Student: How does a nanobody grip a helix that mixes greasy methionine, leucine and alanine with polar amides and acids, beside a strand? The target is a HicB family antitoxin from an alphaproteobacterial type II toxin-antitoxin system.

Target: MTIRYHVTVSRLGDEWRAVCPALRRHGADIGGETREEALTHIDNAIQMILAQMQTDGIPPPPDETVPDSVVLTFAAEGEAE

Starting nanobody: QVQLVESGGGSVQAGGSLRLSCAASGTISSIYIMGWFRQAPGKEREGVAALNSNGVPFYYADSVKGRFTVSLDNAKNTVYLQMNSLKPEDTALYYCAALKNRRSFGSVRGFKSYWGQGTQVTVSA

Co-folded model of the target and the binder:
Amino acid sequence: MTIRYHVTVSRLGDEWRAVCPALRRHGADIGGETREEALTHIDNAIQMILAQMQTDGIPPPPDETVPDSVVLTFAAEGEAE
Amino acid sequence: QVQLVESGGGSVQAGGSLRLSCAASGTISSIYIMGWFRQAPGKEREGVAALNSNGVPFYYADSVKGRFTVSLDNAKNTVYLQMNSLKPEDTALYYCAALKNRRSFGSVRGFKSYWGQGTQVTVSA
Repeated sequence: MTIRYHVTVSRLGDEWRAVCPALRRHGADIGGETREEALTHIDNAIQMILAQMQTDGIPPPPDETVPDSVVLTFAAEGEAE
Repeated sequence: QVQLVESGGGSVQAGGSLRLSCAASGTISSIYIMGWFRQAPGKEREGVAALNSNGVPFYYADSVKGRFTVSLDNAKNTVYLQMNSLKPEDTALYYCAALKNRRSFGSVRGFKSYWGQGTQVTVSA
């Protein structure tokens, strides 16, 4: 089973900021020096958040669709093994 | 398959420093994310800091930015958390975590997480 989250990536001064609205309270609000770096960082951060939720028995929240966004897709934990 | 051994916790006065270590062993070749979480009494576990397998940090909690530094010693497969300017609100059980089996070729692959047993950090006023 896959789960999808919308993220926004925008320029803030000399840096880039990626935000996942559905997971913002869990720390999915990440900076980077380039757009690509910010996207890579938030992808990794969401994976860590989902891993923590699985370990703690917390169901991941539903996606929050936003305009001008990118969709990142994740597998349910443990499917690869 | 992956064992994580934390060390370096303890008691310190506010303003002090501690360095946590997490040594990874076992089938570690596909670990691509390592990091630190913490849980204070009565609170949810929260992310503190994390880096990728190249040693590049990608996450710090807002509450620790500028005070904590996460780093990797590739030769020892050990991740560190340098904690400076410690505050009583940093008191928590600190867990090391590692993730294997990440996304590849634009398709999503599952990941498996491994967790240490935690090391206690206590900061006195």

Tutor: Every structure and outcome here is computed rather than measured. Numbering runs sequentially along each chain, not by an antibody scheme. Each step makes substitutions in the parent sequence, the best binder so far.

Student: Take p.Arg109Ile with p.Phe111Thr, in CDR3. Arg109 grazes target Ala75, while Phe111 rests on target Gln47, Leu50 and Ala51 and hydrogen-bonds, backbone to backbone, with Gly78.

Tutor: The predicted effect is strongly negative, and no reliable pose emerges. Threonine may be too small and polar for that patch.

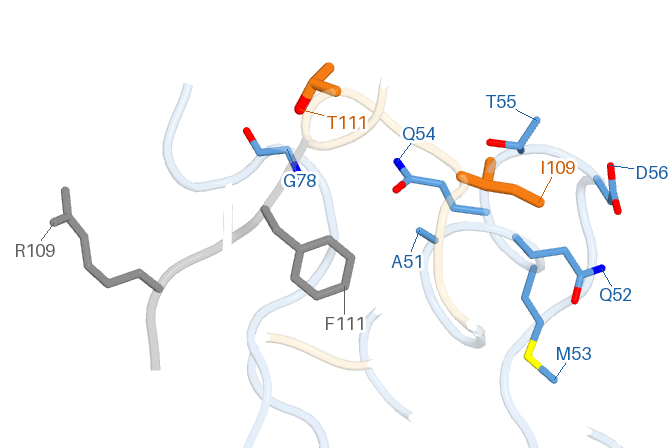
Binder p.Phe111Thr and p.Arg109Ile (old side chains gray, new orange) overlaid on the parent pose near target Ala51, Gln54 and Gly78 (blue). Dashes in these pictures mark polar contacts in a single prediction; some don't hold up in repeat predictions, and the text doesn't count them.

Student: And p.Ile33Arg with p.Lys100Ser? Ile33, in CDR1, touches target Asn44 and Met48; Lys100, in CDR3, brushes target Glu81.

Tutor: This is predicted to bind far worse, without a dependable pose. A charge against greasy methionine is plausibly costly.

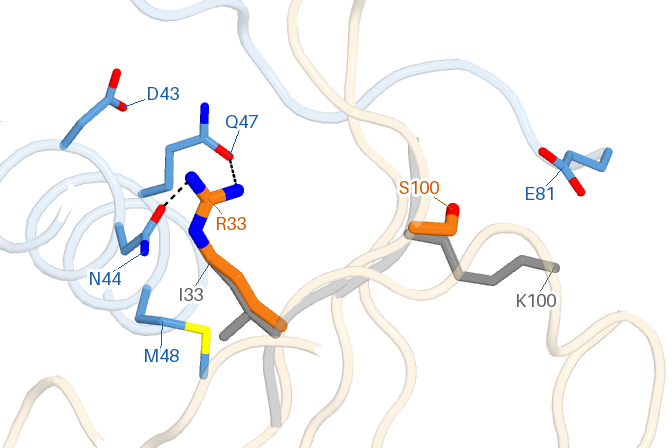
Binder p.Ile33Arg and p.Lys100Ser with target Asn44, Met48 and Glu81.

Student: What about p.Phe58His with p.Tyr114Glu? Phe58, in CDR2, covers target His41, Asn44, Ala45 and Met48; Tyr114, in CDR3, has no steady contact.

Tutor: The modelled interface deteriorates sharply, leaving placement uncertain. Histidine's smaller, more polar ring may cover the helix poorly.

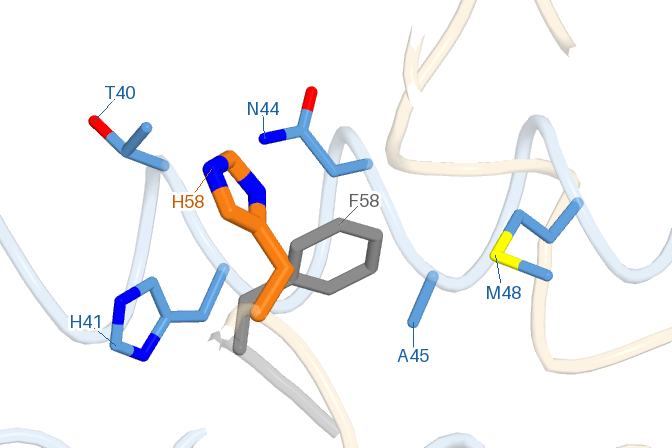
Binder p.Phe58His overlaid on the parent pose near target His41 and Met48.

Student: Then p.Arg102Thr with p.Arg103Tyr, in CDR3? Arg102 skims target Gln47; Arg103 has no regular partner.

Tutor: Predicted binding is much weaker, with no settled pose. Those sparse contacts don't explain it.

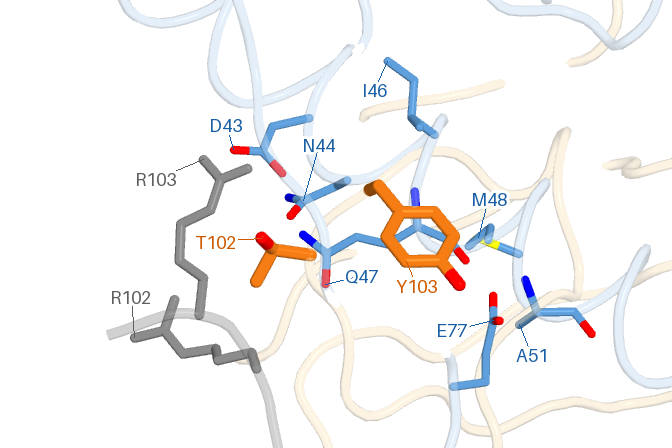
Binder p.Arg102Thr and p.Arg103Tyr overlaid on the parent pose near target Asp43 and Gln47.

Student: And p.Arg102His with p.Phe111Leu, where both old residues reach target Gln47?

Tutor: The pair is expected to hurt greatly, and the pose is unresolved. Leucine stays hydrophobic, so ring shape may matter, or losing arginine may be responsible.

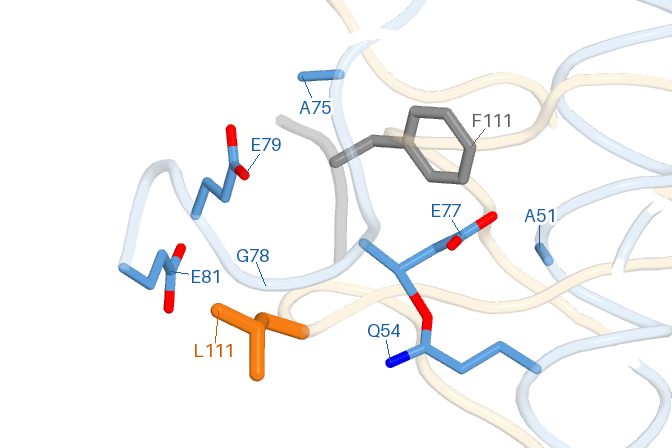
Binder p.Phe111Leu overlaid on the parent pose near target Ala51 and Ala75.

Student: Suppose p.Phe111Leu comes instead with p.Asn101Asp, whose asparagine touches target Ala80.

Tutor: Again the predicted effect is strongly negative, without a trustworthy pose. Leucine is the shared suspect, though aspartate might also repel the target's acidic tail.

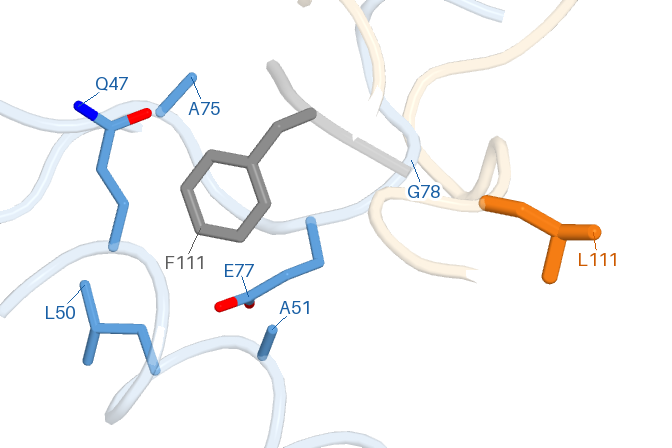
Binder p.Phe111Leu overlaid on the parent pose near target Gln47, Leu50 and Ala51.

Student: How about p.Tyr32Trp with p.Arg102His? Tyr32, in CDR1, hydrogen-bonds to target Gln47, which binder Arg102 grazes.

Tutor: It is predicted to bind far more weakly, with no clear placement. Tryptophan's bulk could interfere, but every step replacing Arg102 has fared badly.

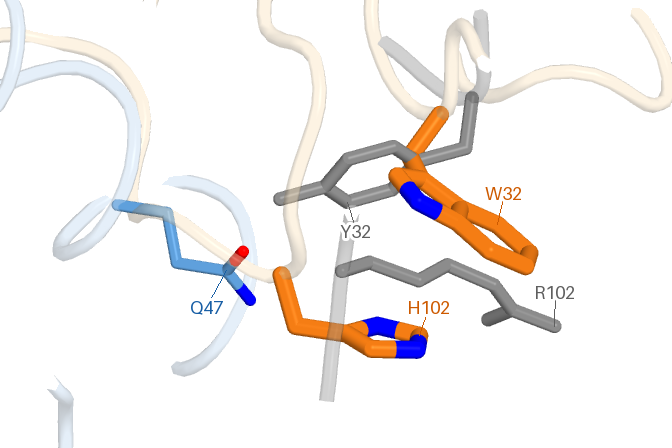
Binder p.Tyr32Trp and p.Arg102His overlaid on the parent pose near target Gln47.

Student: And p.Gly35Trp with p.Arg103Lys? Gly35, in CDR1, just reaches target Met48; Arg103 lacks a steady contact.

Tutor: The modelled interface deteriorates severely, and no convincing pose remains. Tryptophan probably overfills the space beside the helix.

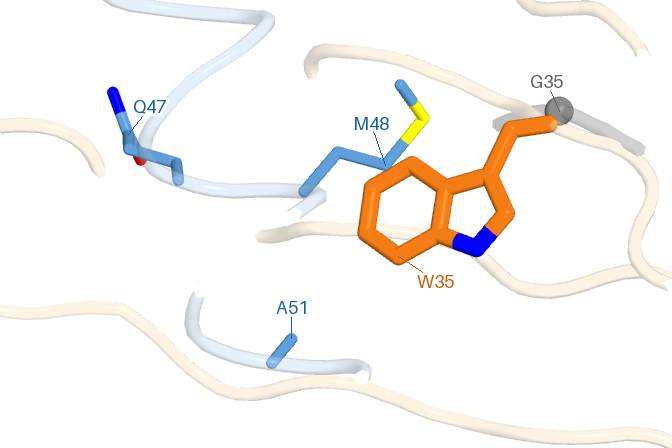
Binder p.Gly35Trp with target Gln47, Met48 and Ala51.

Student: Consider p.Ser107Gly with p.Phe111Tyr. Ser107, in CDR3, holds no lasting contact; Phe111 lies against target Gln47, Leu50 and Ala51.

Tutor: The predicted effect is positive, and both enter the parent sequence. Tyr111 touches target Ala51 and Glu77 and keeps the Gly78 backbone bond, while binder Ser113 gains hydrogen bonds to target Glu77. Perhaps the ring preserves packing while glycine lets the loop adjust.

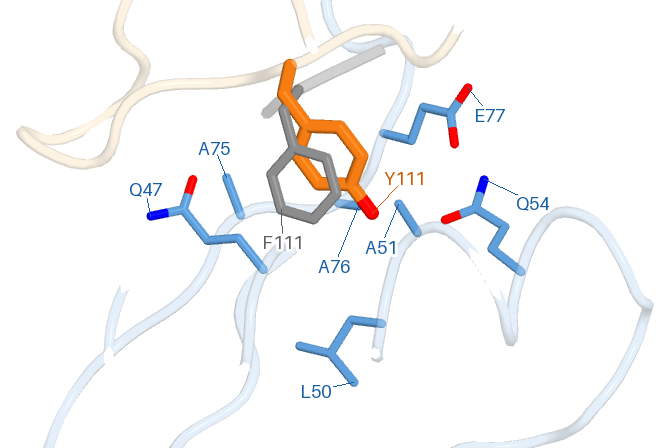
Binder p.Phe111Tyr with target Ala51 and Glu77.

Student: What of p.Val56Ala with p.Gly110Ile? Val56, in CDR2, brushes target His41; Gly110, in CDR3, skims target Ala75 and Ala76.

Tutor: This is predicted to bind better, so both carry forward. Ala56 has no steady contact, and Ile110 leans on target Glu77. Binder Leu99 gains target Met48, and binder Arg109 gains target Asp43 and a backbone bond with Thr73. Tyr111 gives up its Glu77 packing and Gly78 bond, and Ser113 its backbone bond. Isoleucine favors extended backbones, which may align CDR3 with the target strand.

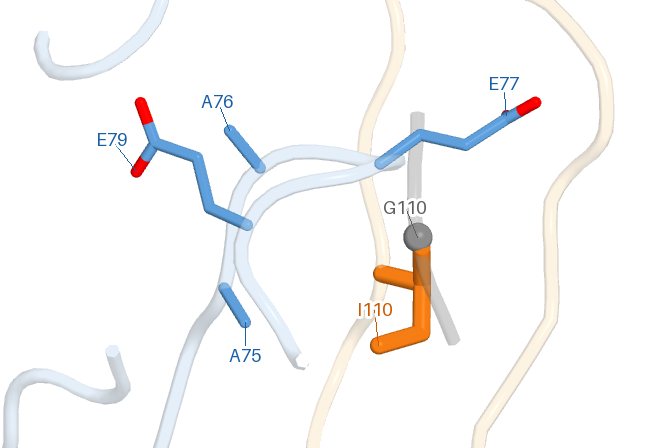
Binder p.Gly110Ile with target Ala75, Ala76 and Glu77.

Student: Next, p.Tyr59Gly with p.Lys112Ile? Tyr59, in CDR2, covers target Gly27 and Ile30; Lys112, in CDR3, meets target Glu77.

Tutor: They are expected to hurt badly, leaving no credible pose. Losing either the ring's coverage or a positive charge beside glutamate could explain it.

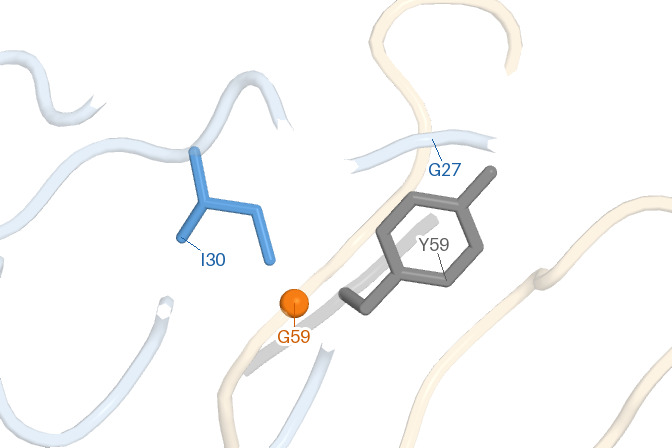
Binder p.Tyr59Gly with target Gly27 and Ile30.

Student: And p.Tyr32Lys with p.Tyr111Pro? Tyr32 hydrogen-bonds to target Gln47. Tyr111 now spans target Gln47, Leu50, Ala51 and Phe74 through Ala76, with backbone bonds to Ala75 and Glu77.

Tutor: Predicted binding is far weaker. Lys32 keeps its hydrogen bond, but Pro111 touches only target Gln47, and binder Val108 loses target Thr73 and Phe74. Lacking an aromatic ring and a backbone NH, proline likely disrupts both packing and strand pairing.

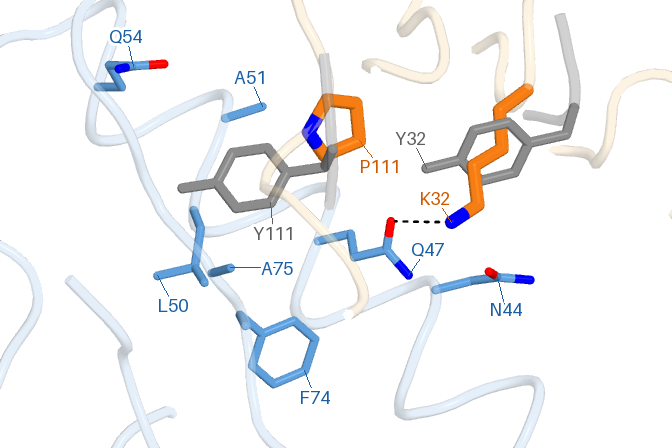
Binder p.Tyr111Pro and p.Tyr32Lys with target Gln47, Leu50 and Ala75.

Student: What about p.Ile33Leu, p.Leu99Val, p.Val108Thr and p.Tyr111Phe together? Ile33 touches target Asn44 and Met48; Leu99, target Gln47 and Met48; Val108, target Thr2, Thr73 and Phe74. Tyr111 bridges helix and strand.

Tutor: The modelled interface improves, and all four join the parent sequence. Leu33 adds target Gln47, Val99 keeps only Met48, and Thr108 keeps Thr73 and Phe74. Phe111 retains target Leu50, Ala51, Ala75, Ala76 and both backbone bonds. Binder Tyr32 now hydrogen-bonds to target Asn44. The helix may fit more snugly, but no single substitution can be credited.

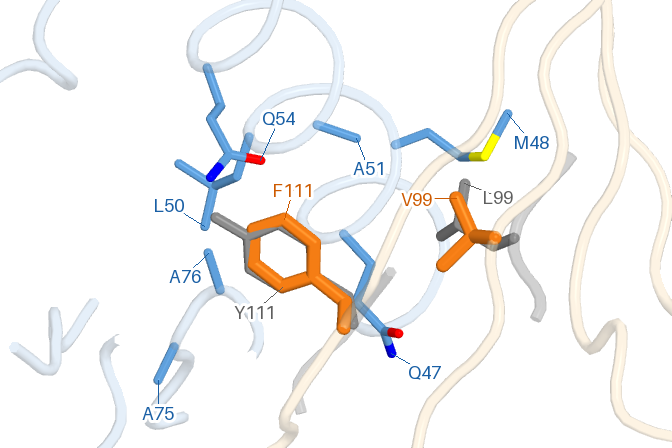
Binder p.Tyr111Phe and p.Leu99Val with target Met48, Leu50 and Ala51.

Student: Then p.Tyr32Asn with p.Gly35Leu? Tyr32 bonds to target Asn44, and Gly35 grazes target Met48.

Tutor: Predicted binding is about unchanged, so the parent sequence stays. Asn32 has no steady contact. Binder Leu35 and Tyr59 pick up target Met48 as Leu33 and Val99 lose it, suggesting that packing is merely traded.

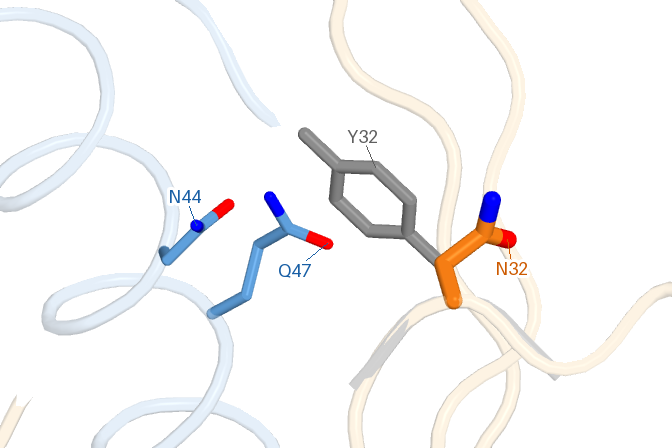
Binder p.Tyr32Asn with target Asn44 and Gln47.

Student: And p.Leu33Val with p.Phe111Ile? Leu33 meets target Asn44, Gln47 and Met48; Phe111 sits among target Leu50, Ala51, Ala75 and Ala76.

Tutor: This is predicted to bind worse. Val33 loses target Gln47, while Ile111 keeps its backbone bonds but otherwise touches only that glutamine. The smaller side chains probably leave hydrophobic surface uncovered.

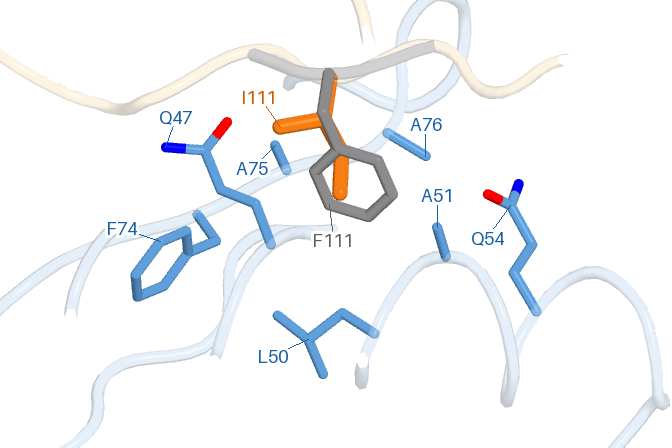
Binder p.Phe111Ile with target Gln47, Leu50 and Ala76.

Student: How about p.Tyr32His, p.Arg103Thr, p.Gly107Ile and p.Arg109Gly? Tyr32 bonds to target Asn44, Gly107 brushes target Thr73, and both arginines now form salt bridges with target Asp43. Arg109 also touches target Gln47 and Phe74 and pairs with the Thr73 and Ala75 backbone.

Tutor: The predicted effect is strongly negative. His32, Thr103 and Ile107 hold no steady contacts, Gly109 keeps only the Ala75 bond, and binder Thr108 loses its strand contacts. Lost charge pairing and a looser loop are likely contributors.

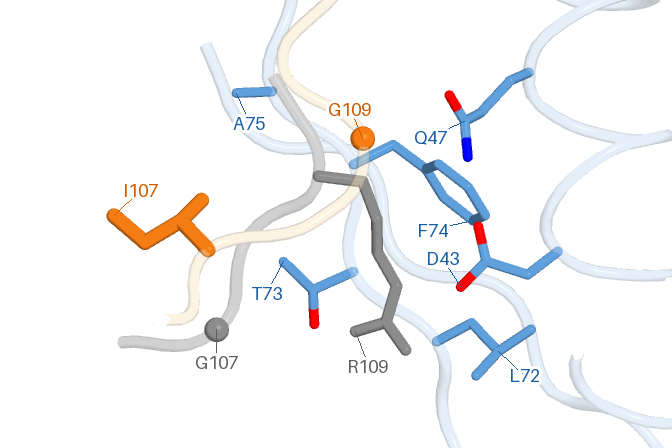
Binder p.Arg109Gly and p.Gly107Ile with target Asp43, Thr73 and Ala75.

Student: Which design is best overall?

Tutor: The one carrying p.Ile33Leu, p.Val56Ala, p.Leu99Val, p.Ser107Gly, p.Val108Thr and p.Gly110Ile, with Phe111 restored. It is predicted to bind far better than the start, with a confidently modelled interface.

Final nanobody: QVQLVESGGGSVQAGGSLRLSCAASGTISSIYLMGWFRQAPGKEREGVAALNSNGAPFYYADSVKGRFTVSLDNAKNTVYLQMNSLKPEDTALYYCAAVKNRRSFGGTRIFKSYWGQGTQVTVSA

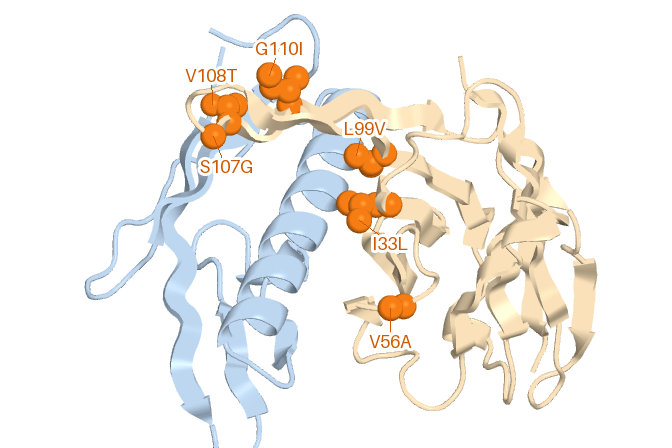
The final complex, target pale blue and binder pale orange, with side chains differing from the start as orange spheres.

Student: So what does this target want?

Tutor: The predictions favor phenylalanine or tyrosine at binder position 111, between target Leu50, Ala51 and the strand, with CDR3 pairing to the target backbone at Thr73, Ala75 and Glu77. They favor binder Arg103 and Arg109 facing target Asp43, and hydrophobic Leu33, Phe37 and Val99 around target Met48. Binder Phe58 and Tyr59 supply aromatic cover, while framework Arg45 and Trp115 hold target Asp56 and Thr55.

They disfavor nonaromatic residues at binder position 111, arginine at 33, tryptophan at 35, and losing the CDR2 rings or CDR3 arginines, including Arg102. Because substitutions always come in groups here, each single-position preference remains an inference.